Client: The target is 3-deoxy-manno-octulosonate cytidylyltransferase.

Target sequence: MSFTVIIPARFASSRLPGKPLAEIAGKPMIQHVFEKAKQSGANRVIVATDNEKVAAVAQGFGAEVCMTSEQHNSGTERLAEVVAKLAMPDDEIIVNIQGDEPLIPPVIVRQVAEI

Starting minibinder: MKGYKILPLGSIRLKGGVYAPVYVVVNKETGKAWLVLFNERSKEVIARKIPLPQEYKNLPDDEWVTVDELPEDVKKAIKKFIRSQ

Predicted structure:
Amino acid sequence: MSFTVIIPARFASSRLPGKPLAEIAGKPMIQHVFEKAKQSGANRVIVATDNEKVAAVAQGFGAEVCMTSEQHNSGTERLAEVVAKLAMPDDEIIVNIQGDEPLIPPVIVRQVAEI
Amino acid sequence: MKGYKILPLGSIRLKGGVYAPVYVVVNKETGKAWLVLFNERSKEVIARKIPLPQEYKNLPDDEWVTVDELPEDVKKAIKKFIRSQ
């Protein structure tokens, strides 16, 4: 089974600007999500962000980063931009997990991909 | 529908480019849980029974939504799924 995880992470979230960079146990929240995505067995894990600070932090812990527009109104729009920018084929399975869900179990990510 | 709680989990793009929001649906009375995908093209759900992960057993109540808080087409499909259980 082959699947990609995309983790959208905005700096200007509605309630907590910078929330994906807030630290939990000495790591940014988004790093926890990235590690869970890697543990799920995804073939590729991409952080999608409109913010250069988020991008730099994500690159620093080894994530592939795709810069996206600030103007998206939904996660579906952001996901579609990543798909277009990276020319991802229609037969690729893509799981979209928010950058502020550090408790997501890796097994759930894989089960979503395999359903 | 009052005996259920729902956790939105993001989405998946299925083979063929079809988008599906993802939910965990839990029957609060029995503890039964399902992973549920809402196919935006067909307007139908795909569901798999799962053990509820330990990470979700202690989530604060405000992380969960009710069925009535879901978008209308998702709500209709999830209500139909729940009634068939």

Consultant: All structures and outcomes here are computed, not measured, so real binding may differ.

Client: The first design swaps I12→S and Y19→I in the binder. I12 rests against the target's I93, V95, V112 and A113, and Y19 against its T76 and L79. What happens?

Consultant: The pair is predicted to be neutral, so neither is kept. S12 hydrogen-bonds to the backbone of target N96, while I19 only grazes T76. The effects could be small or could cancel.

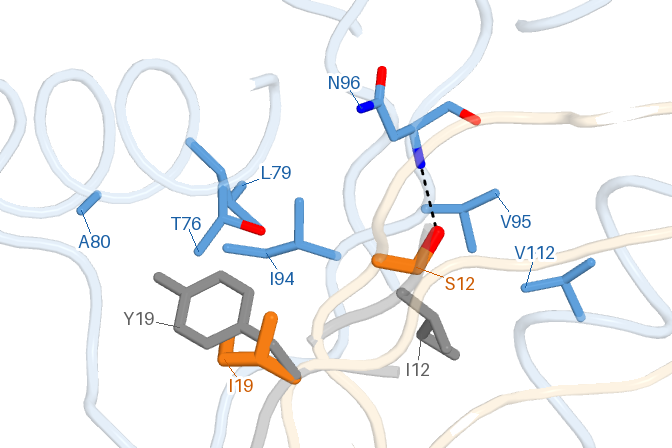
I12→S and Y19→I near target T76, L79 and N96, with old side chains gray, new ones orange and target residues blue. Each close-up shows one of several predicted models, with close polar atoms joined by dashes; only those that persist from model to model count as bonds in the text.

Client: What about L9→A with S11→Q? Loop residue L9 brushes target N96, I97, I104 and I108, and S11 hydrogen-bonds to N96 through backbone and side chain.

Consultant: That ranks worse than the start. A9 stays in light contact, and Q11 keeps the N96 bonds and adds target T76. Binder G16 loses its backbone bond to target D90, so the larger glutamine may unsettle the strand, though either swap could be responsible.

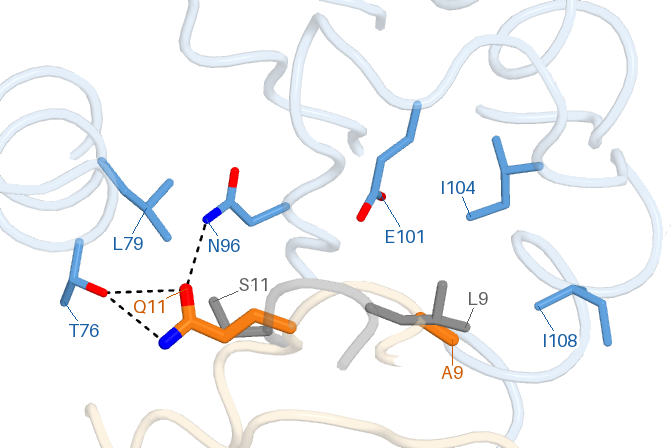
L9→A and S11→Q near target T76, N96 and I108.

Client: And S11→V with V67→I? S11 has those N96 bonds, while V67 has no lasting target contact.

Consultant: Predicted affinity falls. V11 keeps only the backbone bond to N96, and I67 stays off the interface. Position 11 may suit a small side chain here, but neither design isolates it.

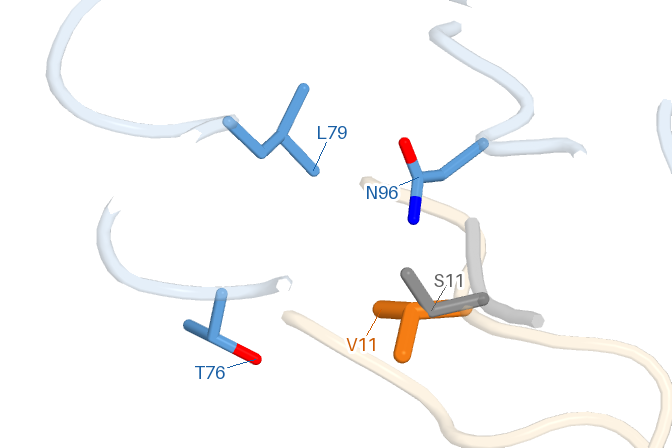
S11→V near target T76, L79 and N96.

Client: How do V22→L and L35→R fare? Both original residues touch target V112, and L35 also meets Q111.

Consultant: They are computed to be strongly unfavorable. Both still reach V112, but R35 loses Q111, and the binder's G16 bond to D90 goes too. A charge and extra bulk probably fit poorly against this nonpolar helix face.

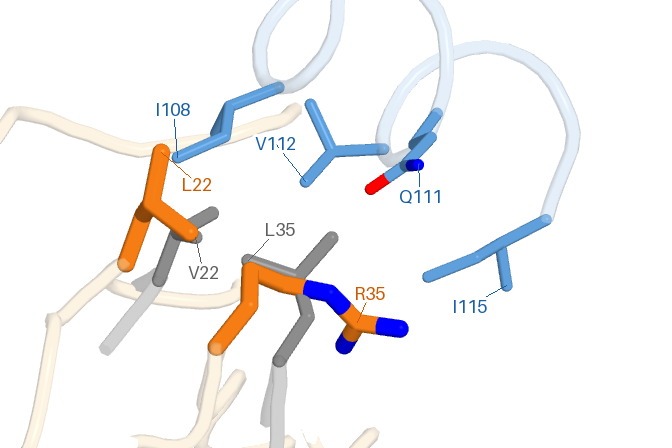
V22→L and L35→R near target Q111 and V112.

Client: What does I12→S do alone, replacing the isoleucine against target I93, V95, V112 and A113?

Consultant: It ranks better and becomes the best design so far. S12 trades those nonpolar contacts for a hydrogen bond to the N96 backbone, and binder S11 rearranges its own bonding to N96. A small polar residue may let the two strands meet more comfortably. Y19→I apparently offset this gain earlier.

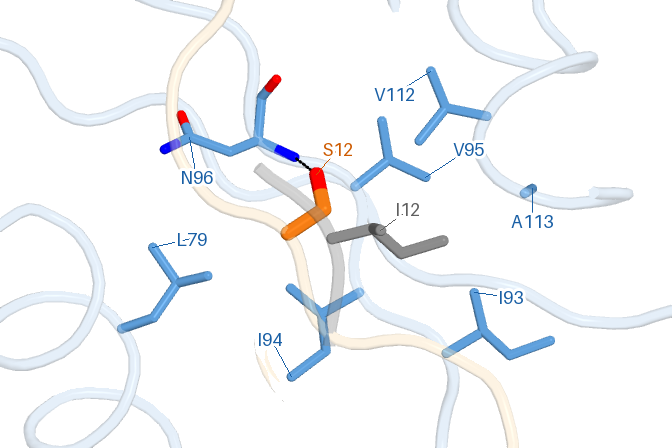
I12→S near target V95, N96 and V112.

Client: From there, what about R48→E? The arginine lies against target I115.

Consultant: The swap is predicted to be neutral and is dropped. E48 still touches I115 despite the reversed charge, suggesting that the contact relies on the side chain's carbon stem.

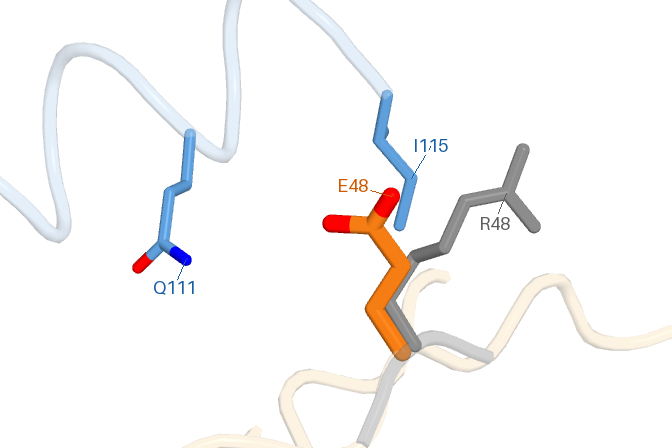
R48→E near target Q111 and I115.

Client: And L37→I, at another residue touching target I115?

Consultant: It ranks about level, so leucine stays. I37 holds the same contact, and either branched nonpolar shape seems to serve.

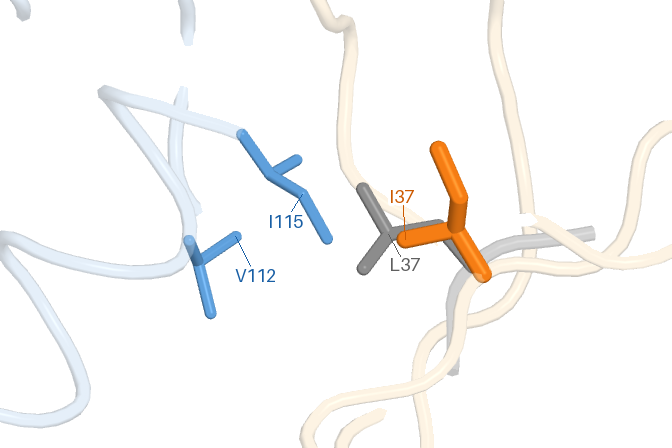
L37→I near target V112 and I115.

Client: Next are L14→Y and R48→Q. L14 only skims target I93, and R48 meets I115.

Consultant: Together they are predicted to strengthen binding, giving a new best design so far. Q48 keeps I115. Y14 lies against target V83 and I94 and pairs its backbone with I94, while binder S12 takes up the backbone pairing with N96. The strand appears to slip by one residue, letting the ring cover a nonpolar patch. That points to Y14, although the swaps are not separated.

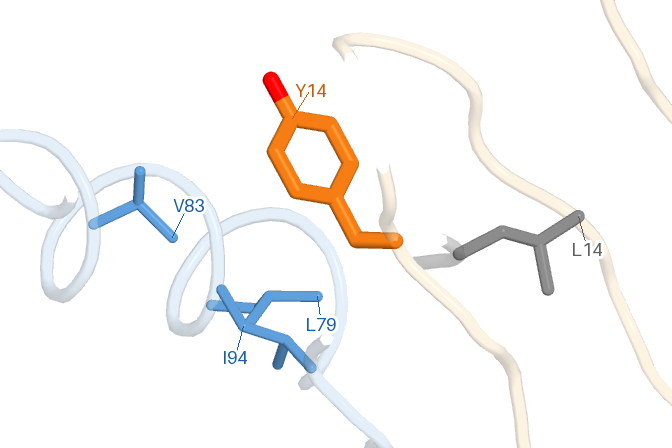
L14→Y near target L79, V83 and I94, with the old binder overlaid on the new pose.

Client: What of Y19→I with A20→S? Y19 sits against target T76 and L79, and A20 makes no consistent contact.

Consultant: Predicted affinity is about unchanged, and both are left behind. I19 only brushes those residues, and S20 makes no lasting contact. The ring at 19 seems dispensable in this arrangement.

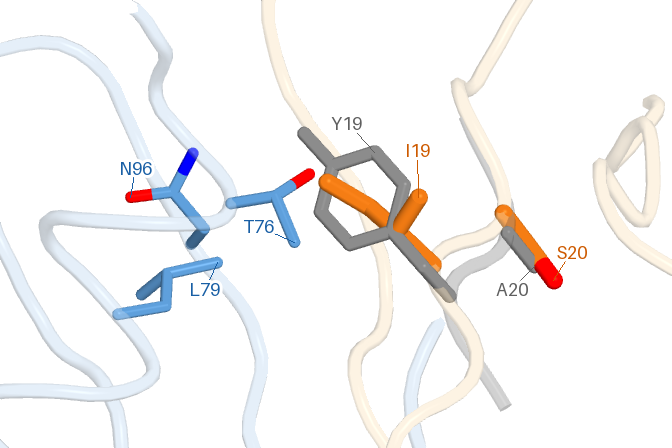
Y19→I and A20→S near target T76, L79 and N96.

Client: How about Y14→R? The tyrosine covers target V83 and I94 and bonds to the I94 backbone.

Consultant: It ranks about the same, so tyrosine remains. R14 instead hydrogen-bonds to the backbone of target V112 and A113, and binder S11 takes N96 back from S12. The strand seems to slide back, with the new bonds perhaps compensating for the lost packing.

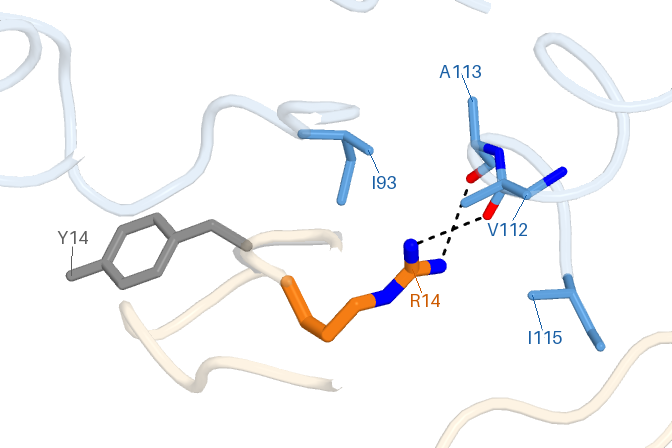
Y14→R near target V112, A113 and I115, with the old binder overlaid on the new pose.

Client: And S11→A with Y19→E? S11 now hydrogen-bonds to target E101, and Y19 leans on T76 and L79.

Consultant: This is computed to be favorable and becomes the best design so far. E19 hydrogen-bonds to target T76 and N96, A11 lightly touches N96, I97 and I104, and binder G10 gains a backbone pairing with Q98. Glutamate plausibly suits the threonine hydroxyl and asparagine amide, while alanine may help the strand pairing extend. The credit cannot be divided.

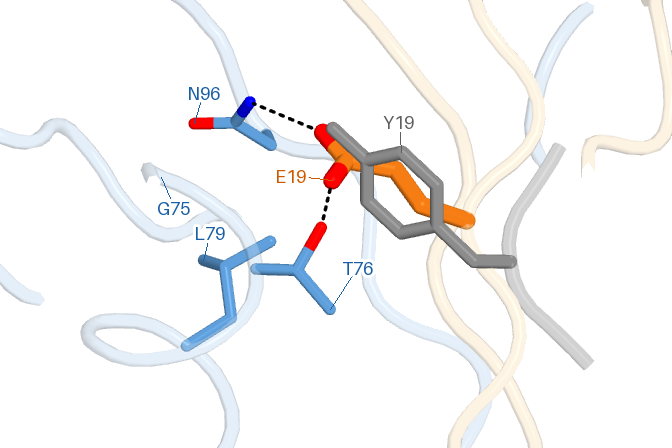
Y19→E near target T76, L79 and N96.

Client: What about I46→V and E55→Y? I46 contacts target I115, and E55, on a binder helix, contacts P105.

Consultant: The pair is predicted to be neutral and is not kept. V46 nearly loses I115, while Y55 spans target L103 and P105. A small loss may balance a small gain.

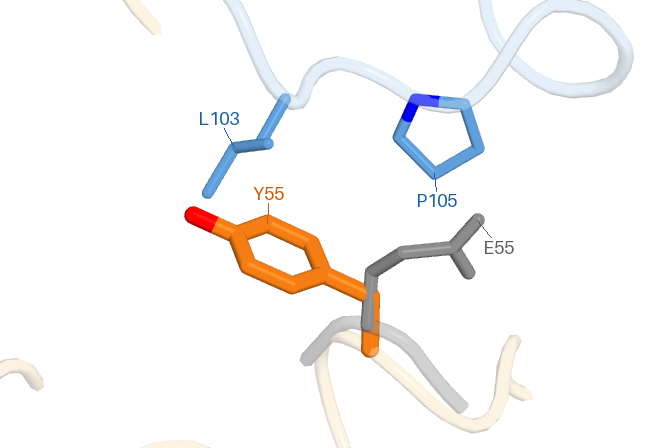
E55→Y near target L103 and P105.

Client: And S12→M with L37→M? S12 bonds to target N96 through backbone and side chain, and L37 touches I115.

Consultant: They are predicted to weaken binding, so both are dropped. M37 keeps I115. M12 retains the backbone pairing but loses the side-chain bond, and binder E19 loses its N96 bond too. Disrupting this polar cluster is the likely cost, consistent with serine outranking isoleucine, though M37 may contribute.

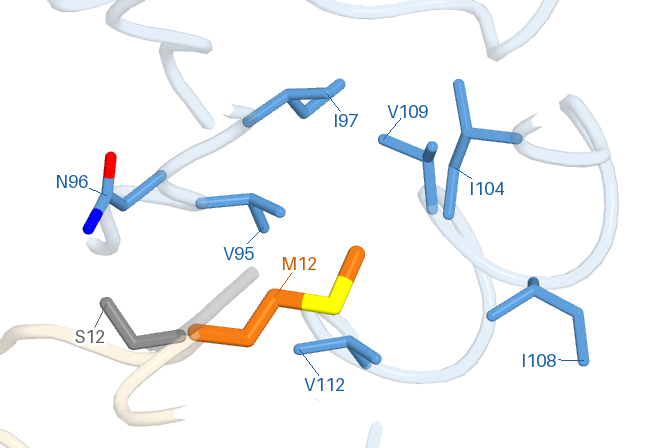
S12→M near target V95, N96 and I97.

Client: How do L9→Q and K15→Q compare? L9 grazes target E101 and I108, and K15 rests on I93.

Consultant: They rank level with the best design so far, which stands. Q9 remains peripheral, and Q15 moves to target D91, bonding to its backbone. That bond may simply replace the lost I93 contact.

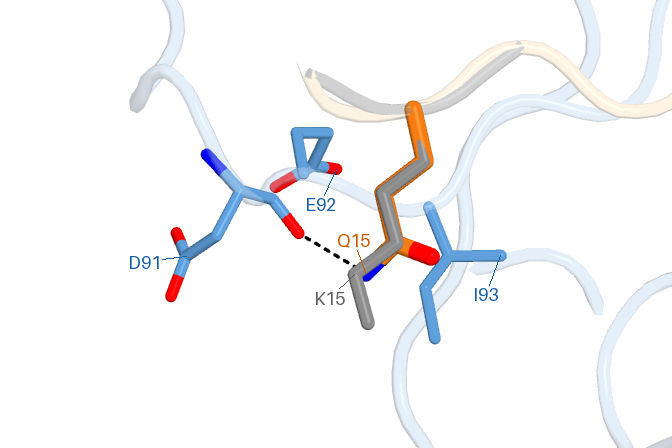
K15→Q near target D91, E92 and I93.

Client: What about G10→H? The glycine's backbone bonds to target Q98 and E101.

Consultant: Predicted affinity holds steady, so glycine stays. H10 preserves both bonds, lies against Q98, D100 and E101, and hydrogen-bonds to D100. The added contacts do not explain the flat result.

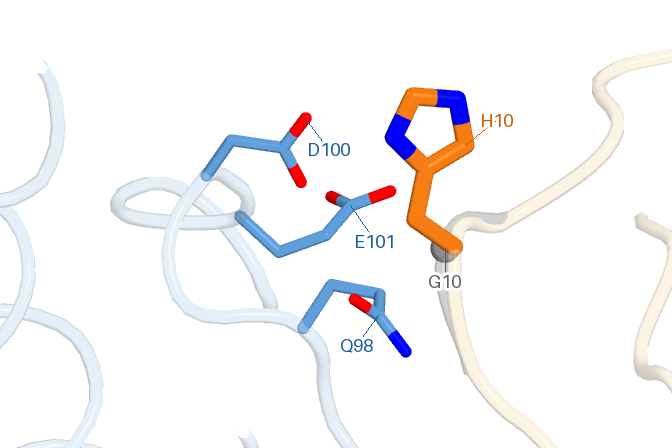
G10→H near target Q98, D100 and E101.

Client: And Y14→K with K15→L? Y14 now covers target L79, V83 and I94, and K15 touches I93.

Consultant: The computed effect is neutral, and neither is carried forward. K14 keeps L79 and the backbone pairing with I94, L15 meets D91 and I93, and binder E19 loses its N96 bond. The ring appears replaceable, unless L15 masks a loss.

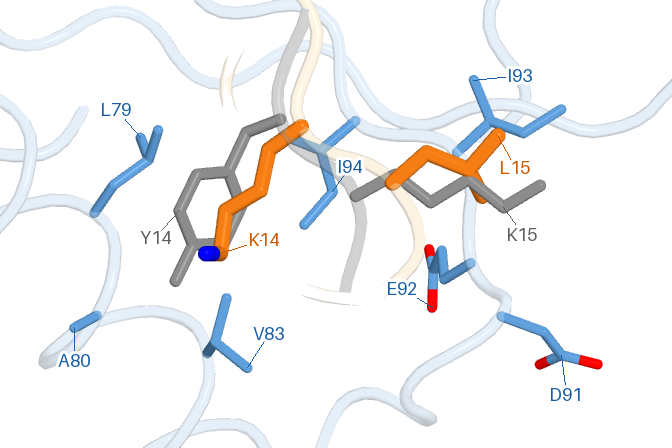
Y14→K and K15→L near target L79, I93 and I94.

Client: What about L35→M with E55→S? L35 lies against target Q111 and V112, and E55 against P105.

Consultant: The ranking hardly moves, so both are set aside. M35 keeps its neighbors and adds I115, while S55 only skims L103 and P105. Methionine preserves the nonpolar character at 35, which may be why this design avoids the drop seen in the one with arginine.

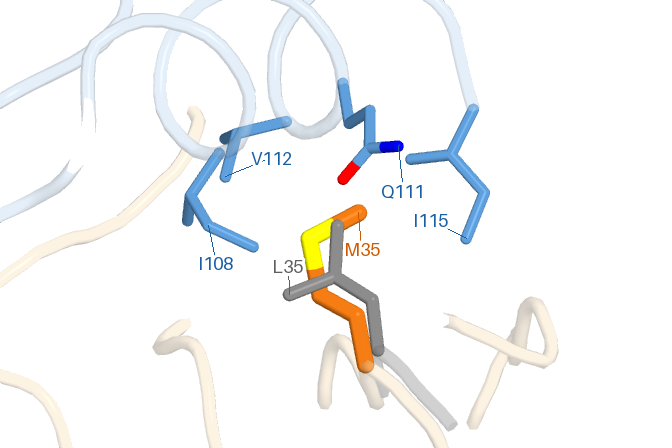
L35→M near target Q111, V112 and I115.

Client: Which design is best overall?

Consultant: The one carrying S11→A, I12→S, L14→Y, Y19→E and R48→Q. It ranks far better than the start, and its interface is predicted with confidence.

Final minibinder: MKGYKILPLGASRYKGGVEAPVYVVVNKETGKAWLVLFNERSKEVIAQKIPLPQEYKNLPDDEWVTVDELPEDVKKAIKKFIRSQ

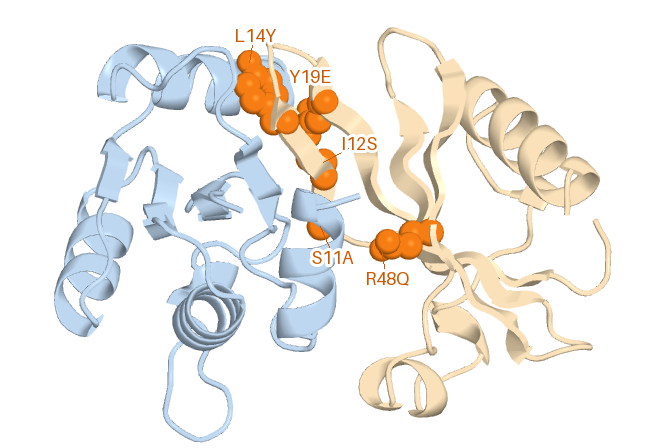
The whole final complex, with the target pale blue, the binder pale orange and side chains that differ from the start as orange spheres.

Client: So what does this target want from a binder?

Consultant: The predictions favor a strand running alongside the target's own, with binder G10, S12, Y14 and G16 making backbone bonds to target Q98, N96, I94 and D90. Around N96 and T76, they favor a small polar serine at binder position 12, the only gain traced to a single swap, and glutamate at 19 together with alanine at 11. Tyrosine at 14 covers target L79, V83 and I94, although long basic residues rank similarly. Binder R13 caps the end of the target's helix by bonding to the backbone of V112, A113 and I115, but its importance is untested.

Against the target's V112 and I115, the predictions favor keeping binder positions 22, 35, 37 and 46 nonpolar. Binder P53 and Y56, also untested, meet target P105, while positions 10, 15, 48 and 55 appear tolerant.

They argue against bulky nonpolar residues at 12 and against enlarging 22 while putting a charge at 35. More tentatively, they disfavor glutamine or valine at 11 in the starting arrangement. Extra contacts alone do not reliably raise predicted affinity.